# Mutating an antibody against a bacterial SCP2 domain

The target is a bacterial SCP2 domain-containing protein, possibly just one domain of it. Its binding site combines helices rich in methionine with neighboring loops and a strand that carry charged residues.

Target sequence: MSLKELFAGLQEKINSDPSKIAGIAATYQFCLSGEGGGDYNVVFADGTGQVNEGLADNANITIRMEAVDFLDLTTGKLDAMGAFMTGKLKVEGDMSLAMRLQGLLG

The binder is an antibody Fv, made of a heavy and a light variable domain.

Starting sequences: VH: QVQLVQSGAEVKKPGSSVKVSCKASGYTGTYLLISWVRQAPGQGLEYLGIILIKKGTTNYNEKFKGRVTITADKSTSTAYMELSSLRSEDTAVYYCARDEVDPYYLSYGIEVWGQGTMVTVSS VL: DVVMTQSPLSLPVTLGQPASISCRSSQSFHHSNGNINLYWFQQRPGQSPRRLIYKGSNRDSGVPDRFSGSGSGTDFTLKISRVEAEDVGVYYCMQQLQAPQTFGQGTKLEIK

Co-folded model of the target and the binder:
Amino acid sequence: MSLKELFAGLQEKINSDPSKIAGIAATYQFCLSGEGGGDYNVVFADGTGQVNEGLADNANITIRMEAVDFLDLTTGKLDAMGAFMTGKLKVEGDMSLAMRLQGLLG
Amino acid sequence: QVQLVQSGAEVKKPGSSVKVSCKASGYTGTYLLISWVRQAPGQGLEYLGIILIKKGTTNYNEKFKGRVTITADKSTSTAYMELSSLRSEDTAVYYCARDEVDPYYLSYGIEVWGQGTMVTVSS
Amino acid sequence: DVVMTQSPLSLPVTLGQPASISCRSSQSFHHSNGNINLYWFQQRPGQSPRRLIYKGSNRDSGVPDRFSGSGSGTDFTLKISRVEAEDVGVYYCMQQLQAPQTFGQGTKLEIK
Repeated sequence: MSLKELFAGLQEKINSDPSKIAGIAATYQFCLSGEGGGDYNVVFADGTGQVNEGLADNANITIRMEAVDFLDLTTGKLDAMGAFMTGKLKVEGDMSLAMRLQGLLG
Repeated sequence: QVQLVQSGAEVKKPGSSVKVSCKASGYTGTYLLISWVRQAPGQGLEYLGIILIKKGTTNYNEKFKGRVTITADKSTSTAYMELSSLRSEDTAVYYCARDEVDPYYLSYGIEVWGQGTMVTVSS
Repeated sequence: DVVMTQSPLSLPVTLGQPASISCRSSQSFHHSNGNINLYWFQQRPGQSPRRLIYKGSNRDSGVPDRFSGSGSGTDFTLKISRVEAEDVGVYYCMQQLQAPQTFGQGTKLEIK
């Protein structure tokens, strides 16, 4: 599965269950490095969420990982807390938004 | 109460390696995360690396240029730190430390320290 | 790596007087929930380090209430409201904002 396919799937999840994003007003930036990597952002506003390729101007939280580790995170092979403790998952910005990320990805 | 018991003092020659053990007991919870820190005589604390014992996943301070290897025996809850190609500058007390984990706030940090292991590198 | 800078590096204090130790980070700590991945340790002469403050401002078990941690962003402070003789030692801040964990240089507190 490519990152592009993954983020398209995320867009579909957001659209299908708006209750999971209720109350979120933030921009998430994903900076995914290495083989198959790329930059994506997700903008949550007005009870909706929009997935975009590239860098956002003003991200509230930035997630940095190698792309292969990110794919493992989304499939459940890699635990989010374990990834954070060992440095595979780096978080910049509002850490409370990271807890909302677990609900969206897993 | 978590306890960490380290192996005894070592005297080594330059160019050799040393392996220090750290046995954890008295912990509860899902994560056993062990950090390694050293302190040369009269100097500050210097972080070496960390291991998640159950999975064997590690992260290292790049300063050591692959000279440090951290491993674990999960059946005995024991972490090991091996430092190779020893130099006189590696003379230090080597500490293991258990990190407290708070998954709700996505945080961890050193809570409890071992007694330290003096490693002396001399010809 | 996140660089932690302590000041002062040497802190002579008269018994019973307050002491303040500063720690500055090369990266900003941002928390909407008030949980800050910043820690303070005390190392008495000849001993292993001991945790004093965890998550920015929480005192560890058995730590006297004369110790307090505060700060946000890049600037953090450990305060001792009334220094006692047993407080002699070296104090370190440590970050766990990003791996690997890193320490400040240490502040040596001594009684003058």

Numbering runs sequentially along each chain, without an antibody numbering scheme. Antibody residues are labeled heavy or light, and all others belong to the target. Every structure and outcome here is a computed prediction, untested by experiment. Each round is compared with the working design, the best variant so far.

## Round 1: heavy L106V / light S32R

This pair is predicted to destabilize the complex severely. In the starting design, heavy L106 rests against target M81, F84 and M95, while light S32 hydrogen-bonds to target D94 and S96. The variant cannot be placed reliably on the target, so its contacts are unknown. Valine may lack reach, and arginine may crowd a polar spot.

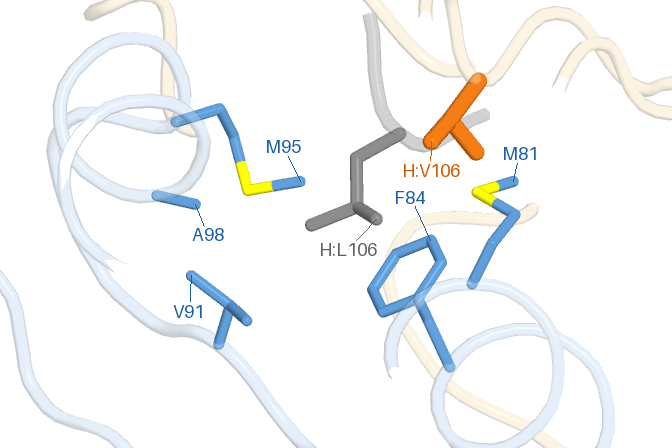
Heavy L106V overlaid on the earlier pose, with the old side chain gray, the new one orange and target M81, F84, V91, M95 and A98 blue. Dashes in these pictures mark polar contacts in a single prediction; the description keeps to bonds found in a majority of the models.

## Round 2: heavy L106W / light L97V

Together, these mutations are predicted to stabilize the complex. Heavy W106, in the CDR-H3 loop, spreads across target A80, M81, F84, L89, A98 and M99, a hydrophobic patch suited to its broad ring. Light L97 only grazes target F84, whereas light V97 settles against M95, previously covered by heavy L106. Their contributions cannot be separated, and both enter the working design.

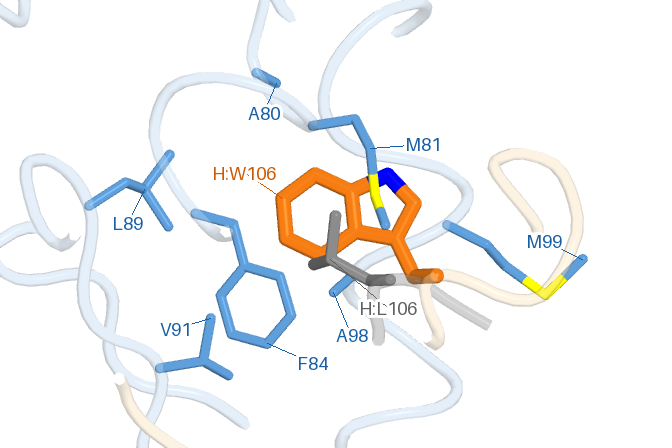
Heavy L106W among target A80, M81, F84, L89, A98 and M99.

## Round 3: heavy L33M / heavy W106L

Predicted stability stays about the same. Methionine at heavy 33 meets target M85 just as leucine does. Leucine at heavy 106 gives up target M99 but retains the rest of the patch, suggesting that tryptophan is not essential in this setting. Neither mutation is kept.

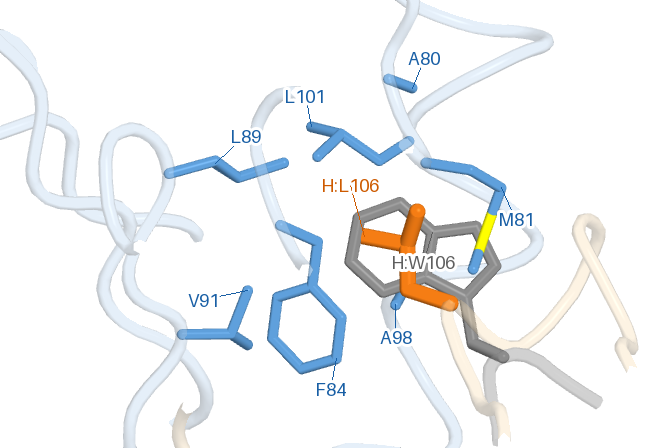
Heavy W106L beside target A80, M81, F84, L89 and A98.

## Round 4: heavy L33F / light S32R

The prediction here is a less stable complex. Heavy F33 reaches target G82 as well as M85, while heavy Y31 loses its M85 contact. Light R32 forms a salt bridge with target D94, replacing serine's hydrogen bonds to D94 and S96. That may be a poor trade, though the bulkier heavy F33 could also be responsible. The working design stands.

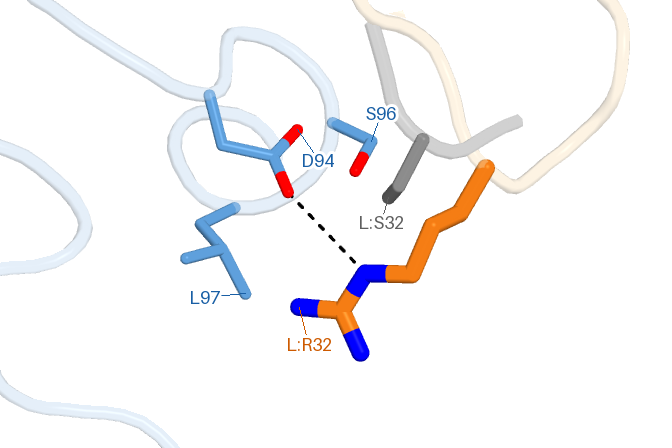
Light S32R next to target D94, S96 and L97.

## Round 5: heavy Y108L

On its own, this mutation is predicted to destabilize the complex. Leucine touches the same target residues as tyrosine, M81, F84 and M85, but heavy Y31 loses its hydrogen bond to D79 and its contact with M81. The flat tyrosine ring may hold the surrounding interface in a way a branched side chain cannot. Tyrosine stays.

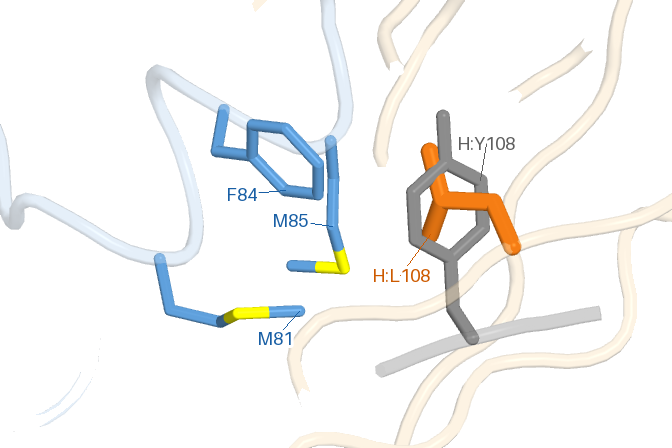
Heavy Y108L against target M81, F84 and M85.

## Round 6: heavy S107R / heavy Y108F

These neighboring changes are predicted to destabilize the complex too. Heavy F108 preserves the contacts with target M81, F84 and M85. Heavy S107 brushes M81, but arginine finds no lasting partner, and heavy Y31 and heavy V101 both slip off M85. The cost could come from an unpaired charge near a hydrophobic surface or from the missing tyrosine hydroxyl. Both mutations are dropped.

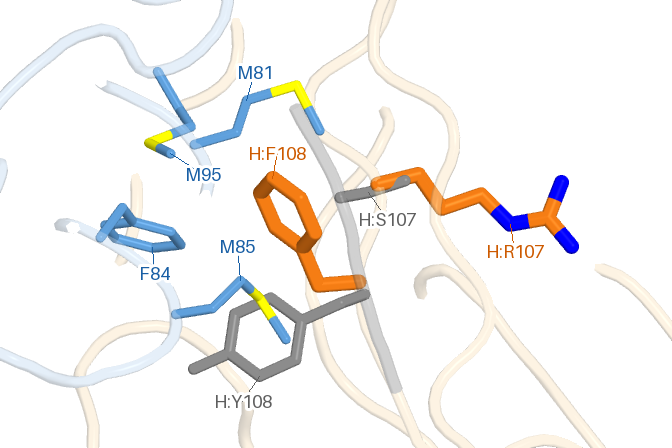
Heavy S107R / heavy Y108F with target M81, F84, M85 and M95.

## Round 7: light H30A

Alanine makes little difference to predicted stability. Light H30 lies against target D94 and shares a backbone hydrogen bond with M95, while alanine only skims G93 and M95. Elsewhere, heavy T57 picks up target K88. The histidine's contacts appear dispensable or easily offset, but the working design retains it.

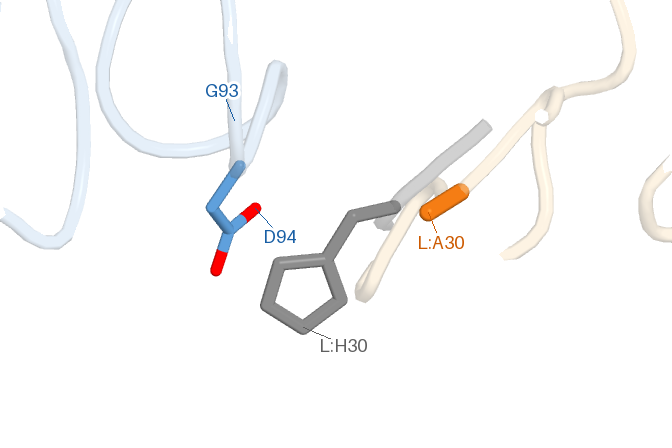
Light H30A near target G93 and D94.

## Round 8: light Q96S

This substitution is predicted to stabilize the complex greatly. Glutamine and serine alike make only glancing contact with target F84, and the new interaction lies elsewhere: a hydrogen bond from the backbone of light A99 to target K90. A smaller side chain may let CDR-L3 settle more comfortably, but the contacts do not explain so large a gain. Light S96 joins the working design.

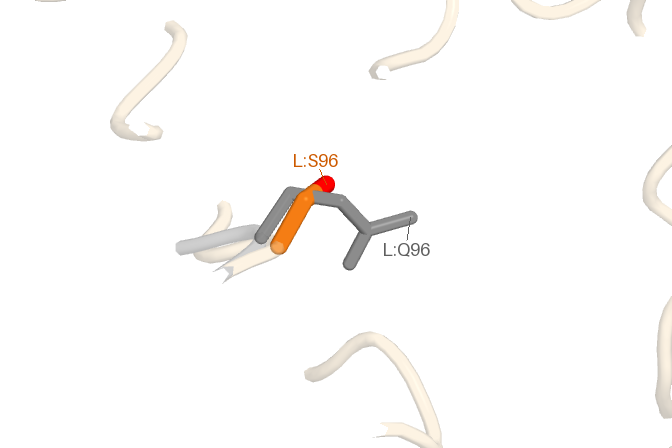
Light Q96S, with no target residue close enough to be drawn.

## Round 9: light H31N

The complex is predicted to be about as stable as before. Asparagine, another polar side chain, takes over histidine's contacts with target M95 and S96. The bond between light A99 and target K90 disappears at no evident cost, which argues against it being the main source of the previous gain. The mutation is not carried forward.

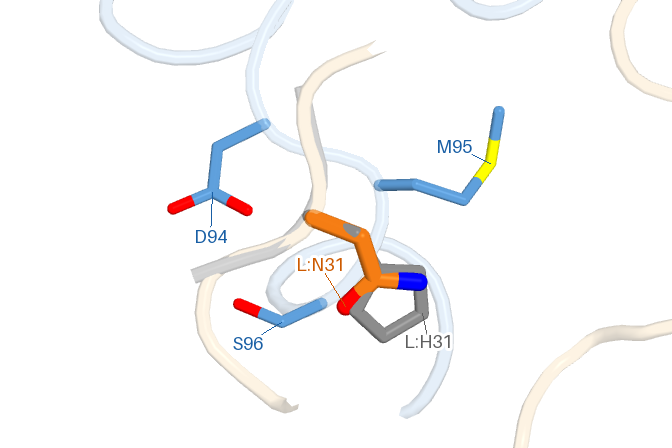
Light H31N alongside target D94, M95 and S96.

## Round 10: heavy Y31R

Again, predicted stability hardly moves. Heavy Y31 hydrogen-bonds to target D79 and leans on D79, M81 and M85. Arginine replaces all of this with a salt bridge to D79, so charge pairing seems to compensate for the lost packing. The working design keeps tyrosine.

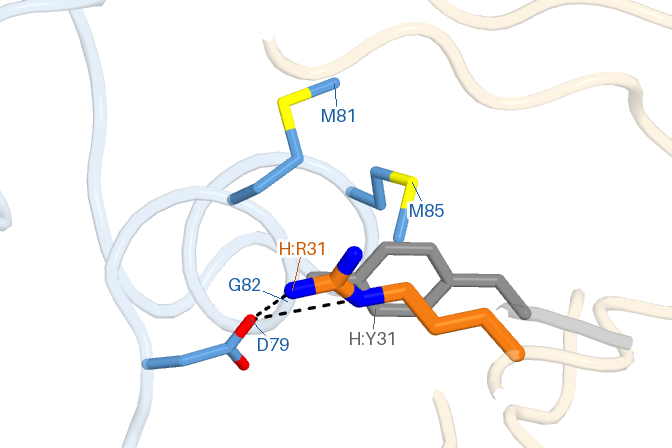
Heavy Y31R facing target D79, M81, G82 and M85.

## Round 11: light V97F

Phenylalanine is predicted neither to stabilize nor to destabilize the complex appreciably. In the current working design, light V97 only brushes target F84 and M95. The larger ring presses against M95, but heavy W106 loses that same residue, so the contact may simply change hands. Valine remains.

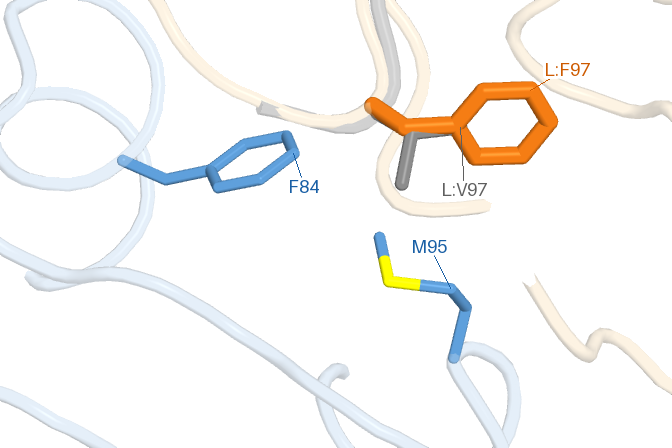
Light V97F beside target F84 and M95.

## Round 12: heavy Y108R / light H31F

A large destabilization is predicted for this pair. Heavy R108 touches target M85 and hydrogen-bonds to its backbone, but abandons tyrosine's contacts with M81 and F84. Light F31 keeps target M95 and loses target S96. Putting a charge on the hydrophobic patch is a plausible cause, although the light mutation may contribute. Neither is retained.

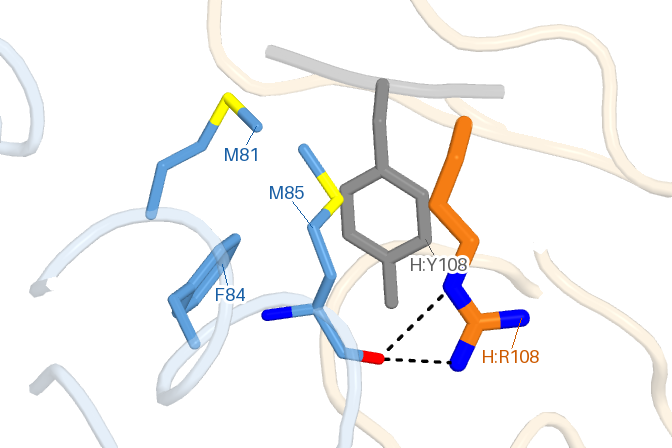
Heavy Y108R with target M81, F84 and M85.

## Round 13: heavy K55W / light Q98V

This combination is predicted to destabilize the complex. Heavy K55 sits at the fringe of target K77 and D79, and tryptophan makes no consistent contact there. Light Q98 hydrogen-bonds to the backbone of target V91, which a valine side chain cannot do. That loss may account for the decline, and the working design is unchanged.

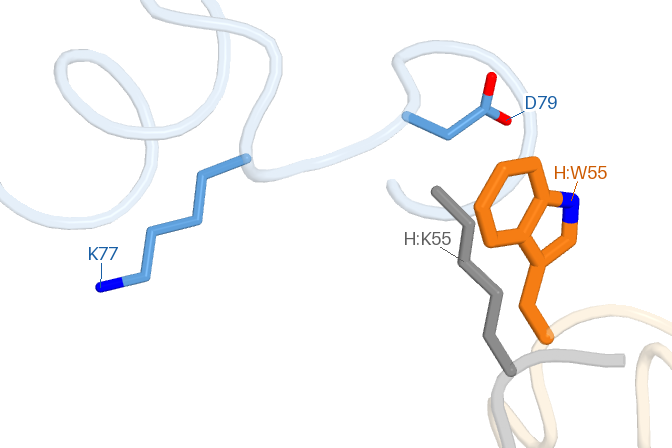
Heavy K55W near target K77 and D79.

## Round 14: heavy T57S / heavy W106G

Shrinking both residues is predicted to destabilize the complex sharply. Heavy W106 covers target A80, M81, F84, M95, A98 and M99, whereas glycine scarcely reaches F84, M85 and G87. Heavy S57 loses threonine's contact with target T86, the antibody shifts, and heavy Y31 lets go of D79. Emptying the hydrophobic patch is the likeliest explanation, though it is not tested alone. Both changes are discarded.

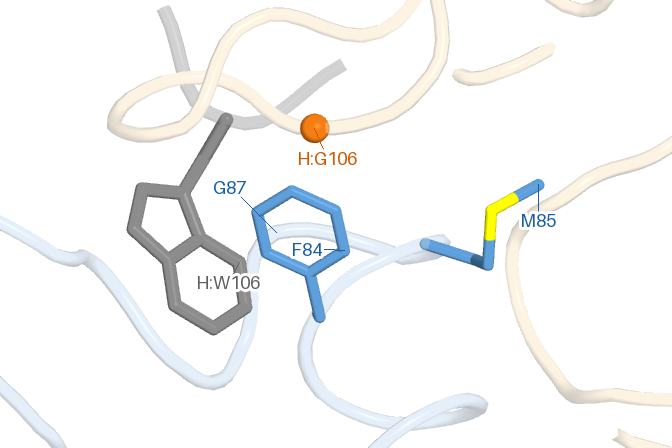
Heavy W106G, with the earlier antibody overlaid on the new pose, near target F84, M85 and G87.

## Round 15: heavy T58M / light V97T

Predicted stability falls with these mutations. Before and after, heavy 58 only grazes target T86, and light 97 only grazes F84 and M95, so the contacts offer no clear explanation. Threonine's hydroxyl may be poorly suited to those nonpolar neighbors. The pair is set aside.

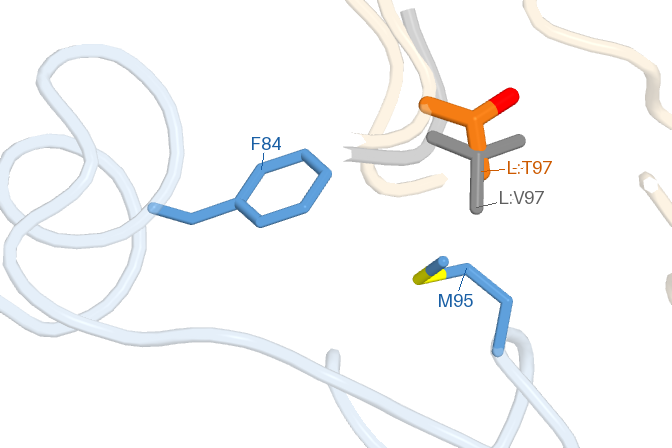
Light V97T next to target F84 and M95.

## Round 16: heavy W106F

The smaller ring leaves predicted stability essentially unchanged. Phenylalanine loses target M95 but still covers A80, M81, F84, A98 and M99, apparently enough of the patch to match tryptophan. The working design keeps heavy W106.

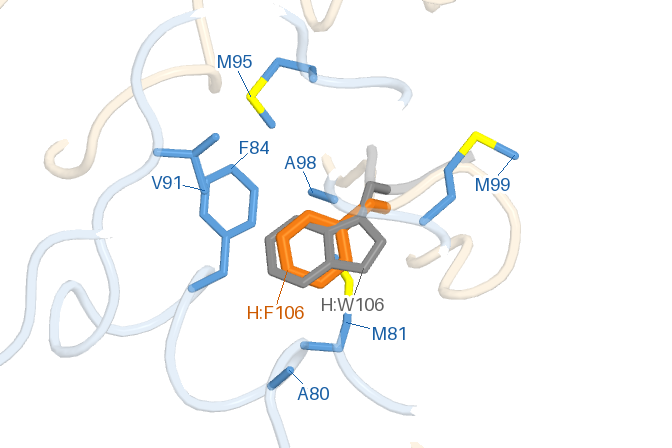
Heavy W106F among target A80, M81, F84, M95, A98 and M99.

## The final design: heavy L106W / light Q96S / light L97V

The best design overall is the one from round 8. It is predicted to form a far more stable complex than the starting design, with moderate confidence in the modeled interface.

Final sequences: VH: QVQLVQSGAEVKKPGSSVKVSCKASGYTGTYLLISWVRQAPGQGLEYLGIILIKKGTTNYNEKFKGRVTITADKSTSTAYMELSSLRSEDTAVYYCARDEVDPYYWSYGIEVWGQGTMVTVSS VL: DVVMTQSPLSLPVTLGQPASISCRSSQSFHHSNGNINLYWFQQRPGQSPRRLIYKGSNRDSGVPDRFSGSGSGTDFTLKISRVEAEDVGVYYCMQSVQAPQTFGQGTKLEIK

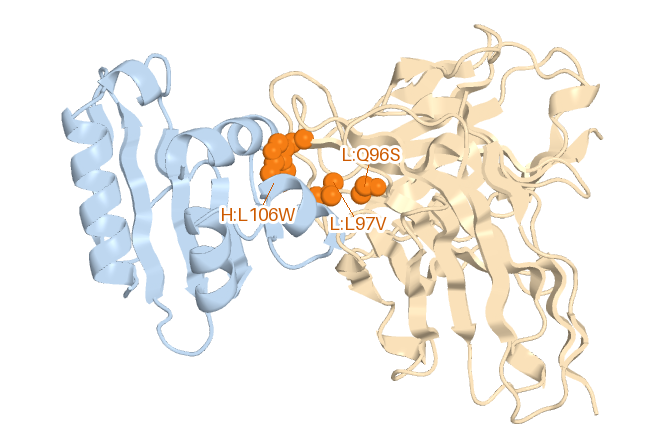
The whole final complex, with the target pale blue, the antibody pale orange and side chains that differ from the start as orange spheres.

## What this target wants from a binder

The predictions favor large hydrophobic side chains over target M81, F84, M85, M95 and M99, with heavy 106 and heavy 108 at the center. Heavy 106 accepts tryptophan or phenylalanine, and leucine holds up in one paired variant. Heavy 108 fares best as tyrosine.

Around that core, they favor polar partners: tyrosine or arginine at heavy 31 for target D79, serine at light 32 for target D94 and S96, and probably glutamine at light 98 for the target V91 backbone. Serine is strongly preferred to glutamine at light 96 despite minimal contact, and light 97 takes valine or phenylalanine. Light 30 tolerates alanine, and light 31 asparagine.

The predictions argue against leucine at heavy 108. On the less certain evidence of paired mutations, they also disfavor valine or glycine at heavy 106, threonine at light 97, and arginine at heavy 107, heavy 108 or light 32.